Substitutions in a minibinder against an ArsR family regulator

The target was an ArsR family transcriptional regulator from Spirochaetota: MNQATCCPDSLIESYAERLKVCGHPVRLKILCLIEKENACVSELWQCLQQSQPVISQHLAVLKNKGIVSSAVDGNRRIYSISDDFVKAIIKSFPHQV

The starting binder was: MSIEELWDRLEELTLLLFTEGPYMSEEEKRAVLEEAKRLTRELIARSSGNDRRYNERQMEFYEMAIENLDKSMEEVVRDFKEYLAQ

The predicted pose of the binder on its target:
């Protein structure tokens, strides 16, 4: 391992926090769904077989941590992944087939 | 209130309840939940189909939470899941 591959402590802590937030199974499923196709809460609710408060809680956490962003389309809120590190992680998953 | 402001505020209240709820008095929790209900009522009025059903289910959750202020939000989520399974 050479010096060029060693991350500073502050960057490591940032990556660790983002990994910790994403490391919940429901949050990972949300991220996989919206990476493939941006989605509103009702679409996530239909796909995930989770109660609505569980979906709303996890989206609020992901948005507060800057991992997802939202935009309004008509009367709906559409979510997308906004964190490039997280997006790269999710794209590595076998979900594009 | 714009639709964006409604959703932004509701997300803020959701995060507050699930992170700071253990440090809130029952009166504080009631106030937050009553505001969340008001915003959700507005979203219901502006939505249809699956979106409306989602928002109506959110209203049911807040109603259960208000009747169980002594419980943690996690306990209310668990009770709500059981309620839905009936």
């Amino acid at each position: 391992m050479n010096q060029a591959t060693c991350c500073p402590d502050s960057l490591i802590e940032s990556y660790a926090e983002r990994l910790k937030v994403c490391g919940h199974p429901v949050r990972l499923k949300i991220l996989c769904l919206i990476e493939k196709e941006n989605a509103c809460v009702s679409e996530l609710w239909q796909c995930l077989q989770q109660s609505q408060p569980v979906i709303s809680q996890h989206l609020a956490v992901l948005k507060n941590k800057g991992i997802v962003s939202s935009a309004v389309d008509g009367n709906r809120r559409i979510y997308s992944i906004s964190d490039d590190f997280v997006k790269a992680i999710i794209k590595s998953f076998p979900h594009q087939v | 209130m714009s639709i964006e402001e409604l959703w932004d505020r509701l997300e803020e209240l959701t995060l507050l309840l699930f992170t700071e709820g253990p440090y809130m008095s029952e009166e504080e929790k009631r106030a937050v939940l009553e505001e969340a209900k008001r915003l959700t009522r507005e979203l219901i009025a502006r939505s249809s189909g699956n979106d409306r059903r989602y928002n109506e289910r959110q209203m049911e959750f807040y109603e259960m939470a208000i009747e169980n202020l002594d419980k943690s939000m996690e306990e209310v989520v668990r009770d709500f899941k059981e309620y839905l399974a009936q």

All structures and binding outcomes here were computed, and none was tested experimentally.

1. Looking at I3M with T14N, the predicted binding verdict was unfavorable against the starting parent. M3 kept the contacts with target V72 and N75, but N14 left target A60 and only grazed S56. Binder W7 also lost target V41. Poorer nonpolar packing was a plausible cause.

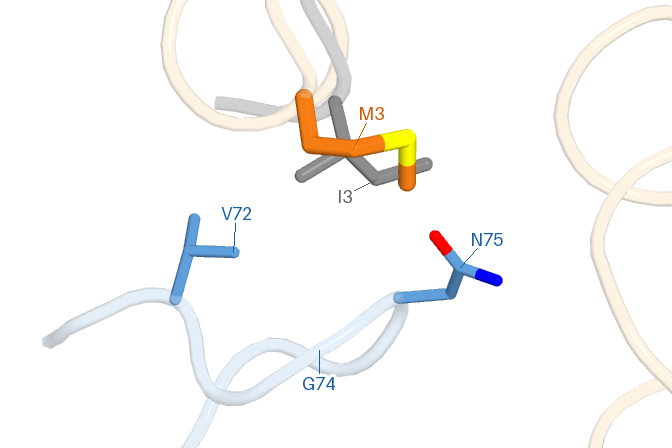
I3M beside target V72, G74 and N75, with the old side chain gray, the new one orange and target residues blue. The close-ups each come from a single predicted structure, whose polar contacts are dashed; only those that persist from model to model count as bonds in the text.

2. Once L15Y and D51E were in the sequence, predicted affinity was higher. Y15 covered target A60, V61 and N64 as leucine had, and added a hydrogen bond to N64. The longer E51 gave up a salt bridge to target R76 but gained a hydrogen bond to the S42 backbone. Either new bond may have helped, and this design became the parent.

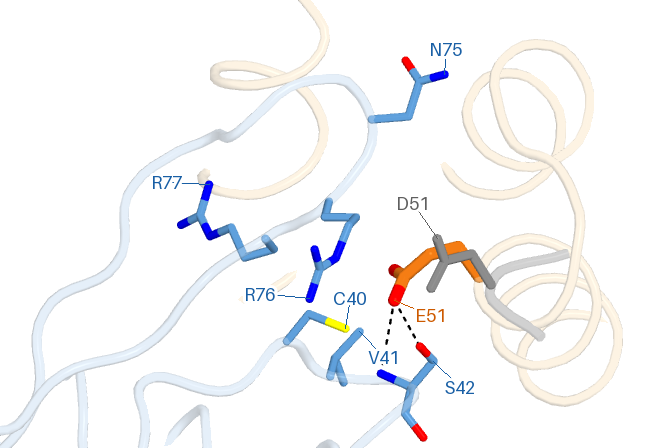
D51E beside target S42, N75 and R76.

3. For E11L, R57K and F80H, the computed effect on binding was neutral, so the parent stayed. E11 had formed salt bridges with target K63 and R77. Leucine instead lay against target L59, A60, K63 and Y79, suggesting that hydrophobic contact could replace charge pairing here. K57 and H80 kept their predecessors' partners.

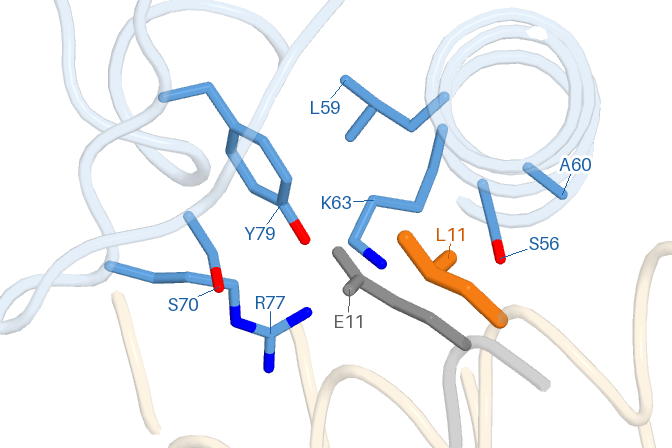
E11L among target L59, A60, K63, R77 and Y79.

4. Against the parent, W7Q, E11D and E51I were predicted to leave a far poorer binder. Q7 lost tryptophan's contact with target V41, the shorter D11 reached target K63 but neither R77 nor Y79, and I51 could not hydrogen-bond to target S42 as glutamate had. Any of these losses could have contributed.

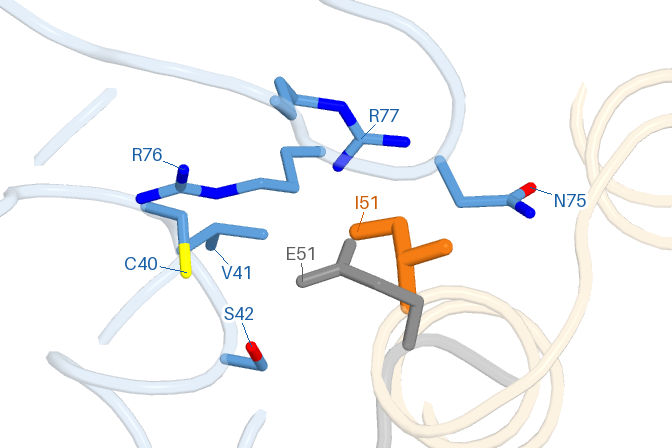
E51I beside target S42, N75, R76 and R77.

5. There was reason to expect that Y54W with V77S made binding weaker. W54 extended to target S56 but lost tyrosine's hydrogen bond to Q52. V77 had rested on target P53, which the small, polar serine only brushed. Neither substitution could be blamed separately.

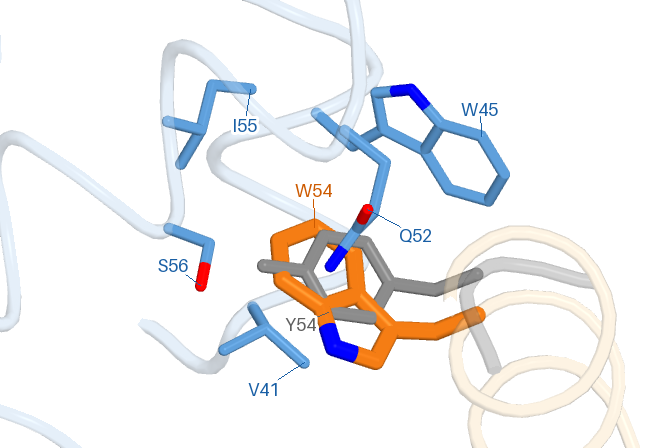
Y54W among target V41, W45, Q52, I55 and S56.

6. Compared with the parent, the binder carrying E4D, Y54W and Q58M showed a gain in predicted affinity. D4 added a salt bridge to target R77, and W54 sat against target V41, W45, Q52 and I55. M58 traded a hydrogen bond to target Q52 for broader packing across Q52, P53 and S56. Since Y54W also appeared in design 5, its companions probably made the difference. All three substitutions entered the new parent.

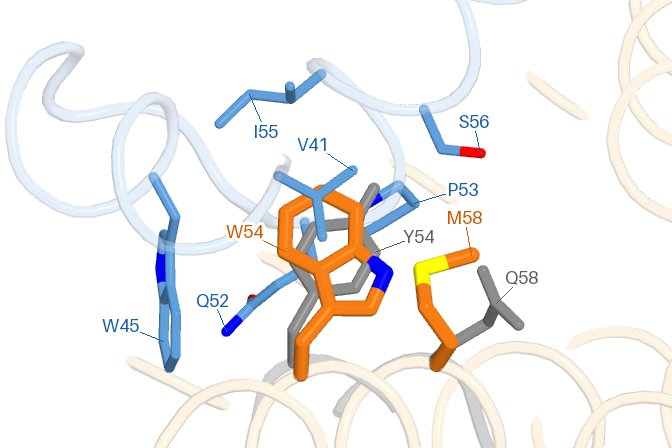
Y54W and Q58M with target V41, W45, Q52, P53, I55 and S56.

7. The predicted verdict on R53L, M59L and E82A was neutral, and none was kept. L53 gained contact with target W45 without evident benefit, while binder positions 59 and 82 had no consistent target partner before or after.

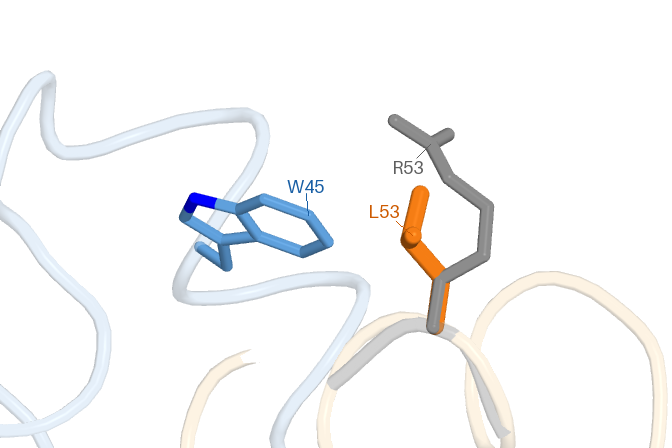
R53L beside target W45.

8. With Y15I and W54F in place, modelled affinity was lower. Both kept the same packing partners, but I15 lost the hydrogen bond to target N64, and binder E11 lost its bond to target S70. Those losses, or the smaller side chains, may have been responsible.

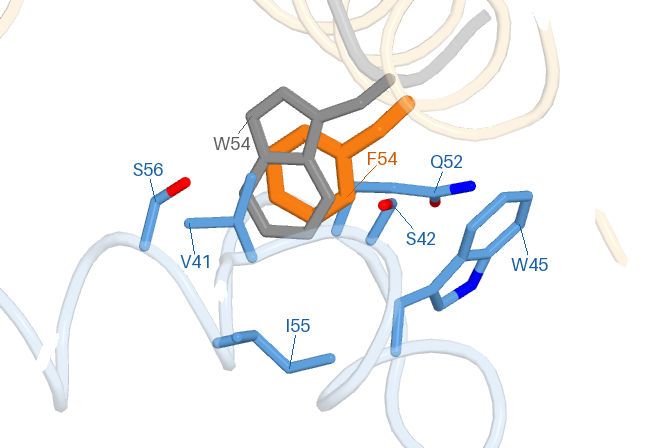
W54F among target V41, W45, Q52 and I55.

9. R57H with E82A had a neutral predicted effect. Histidine added contact with target W45 and a hydrogen bond to Q52, while A82 stayed off the interface. The extra contacts brought no apparent gain, so the parent was retained.

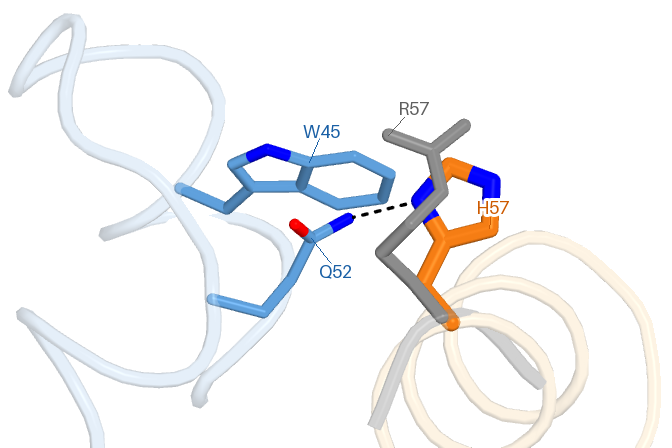
R57H beside target W45 and Q52.

10. Against the parent, V77A and D79E were predicted to leave binding about unchanged, and were not carried forward. In this parent V77 only skimmed target P53 and V54, so there was probably little to lose, and alanine still met P53. Binder position 79 made no lasting target contact.

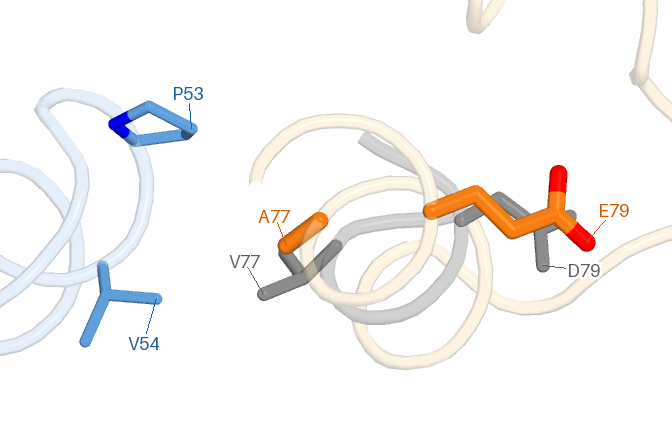
V77A and D79E with target P53 and V54.

11. I3L, D8K and R53E were expected to make binding much weaker. D8 had paired with target K63 and R77, so lysine removed those salt bridges and placed like charges together, the likeliest explanation. However, L3 also shifted from target V72 to N75, E53 met target W45, and binder W7 left target V41.

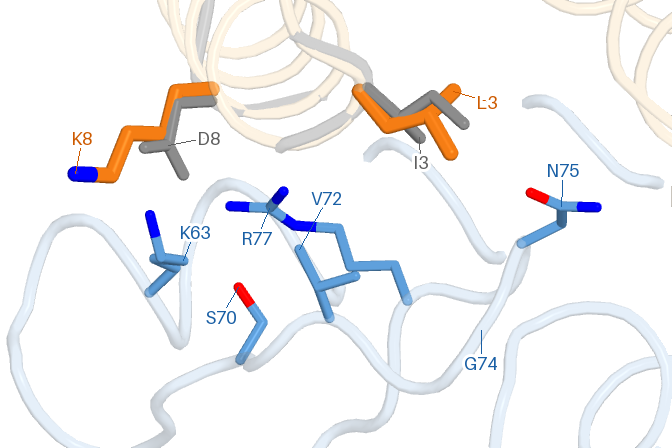
I3L and D8K with target K63, V72, N75 and R77.

12. Relative to the parent, the binder carrying E11K and E51R showed a large loss of predicted affinity. It could not be placed reliably on the target, so its contacts were unknown. The parent's E11 had paired with target K63 and R77, and its E51 lay against target R76, making charge repulsion a reasonable inference.

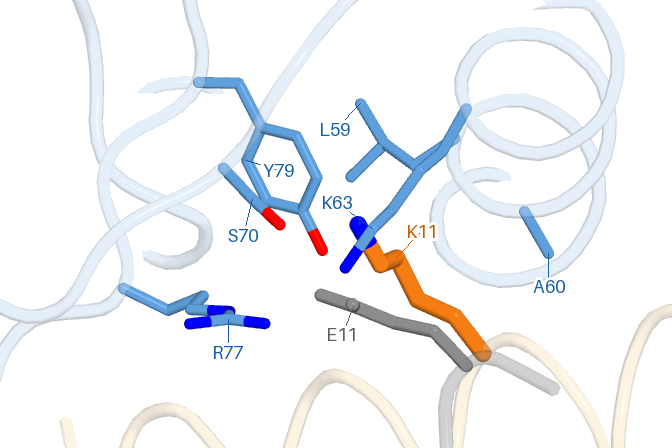
E11K, laid onto the parent's pose, near target K63, S70, R77 and Y79.

13. For Y15A with E74N, the computed verdict was strongly unfavorable. Tyrosine had spanned target A60, V61 and N64, whereas alanine scarcely reached A60 and lost the hydrogen bond to N64. N74 only grazed target Q57, so removing the aromatic side chain seemed the main cost.

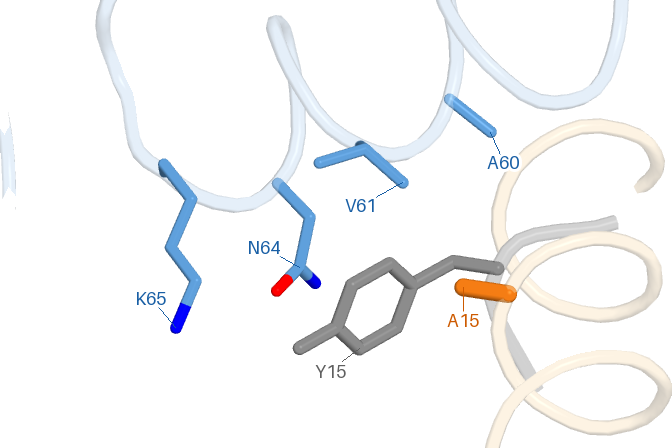
Y15A facing target A60, V61, N64 and K65.

14. Once D8S, F18V and E51M were introduced, predicted affinity was about unchanged, and the parent stayed. S8 replaced its salt bridges with a hydrogen bond to target R77, and V18 still touched target Q57. M51 exchanged a hydrogen bond for wider packing over target V41, S42, N75 and R76. Removing these negative charges appeared easier to tolerate than reversing them.

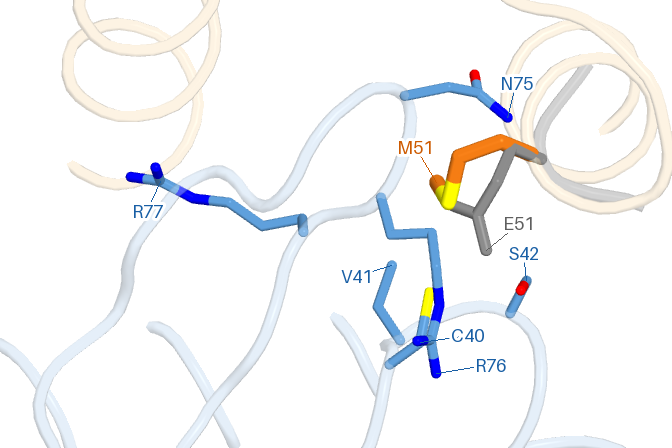
E51M beside target V41, S42, N75 and R76.

15. The predicted effect of D4E, Y15A and E67A was strongly unfavorable for binding. E4 lost the salt bridge to target R77. A15 touched target A60 and N64 but lost V61 and the hydrogen bond, while A67 made no steady contact. As in design 13, suspicion fell on Y15A, though neither design isolated it.

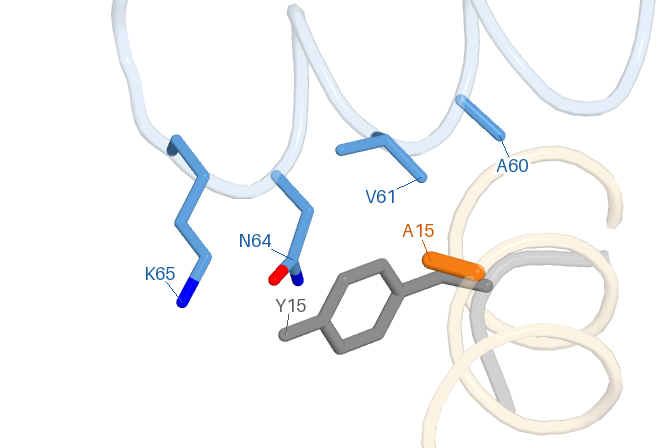
Y15A with target A60, V61, N64 and K65.

16. Against the parent, R57T and E74D were predicted to give an essentially unchanged binder, and were not kept. T57 preserved the contact with target Q52, and D74 only brushed target Q57, suggesting that neither position was demanding.

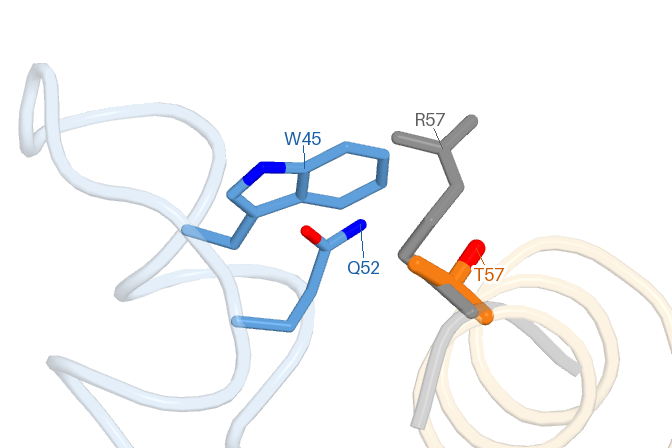
R57T beside target W45 and Q52.

Design 6 was the best overall, carrying E4D, L15Y, D51E, Y54W and Q58M. Its interface was confidently modelled, and it was predicted to bind far better than the start: MSIDELWDRLEELTYLLFTEGPYMSEEEKRAVLEEAKRLTRELIARSSGNERRWNERMMEFYEMAIENLDKSMEEVVRDFKEYLAQ

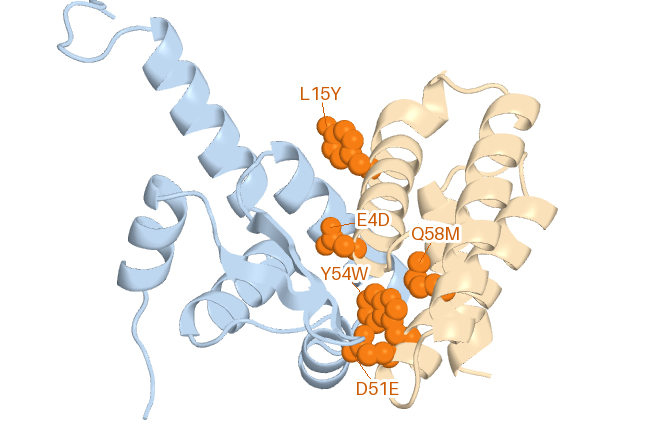
The final complex, with the target pale blue, the binder pale orange and side chains that differ from the start as orange spheres.

On the binder's first helix, the predictions favored acidic D4, D8 and E11 facing the basic patch of target K63 and R77, W7 against target V41 and R77, and a large hydrogen-bonding residue, Y15, over target A60, V61 and N64. On the third helix, they favored E51 bonded to target S42, a large aromatic at 54 against target V41, W45, Q52 and I55, and methionine at 58 beside target P53. These preferences were inferred from grouped substitutions.

The models tolerated uncharged S8, L11 and M51, which each made alternative contacts, along with varied side chains at 57. They argued most strongly against positive charge at 8, 11 or 51, alanine at 15, and giving up the contacts of 7, 11 and 51 together.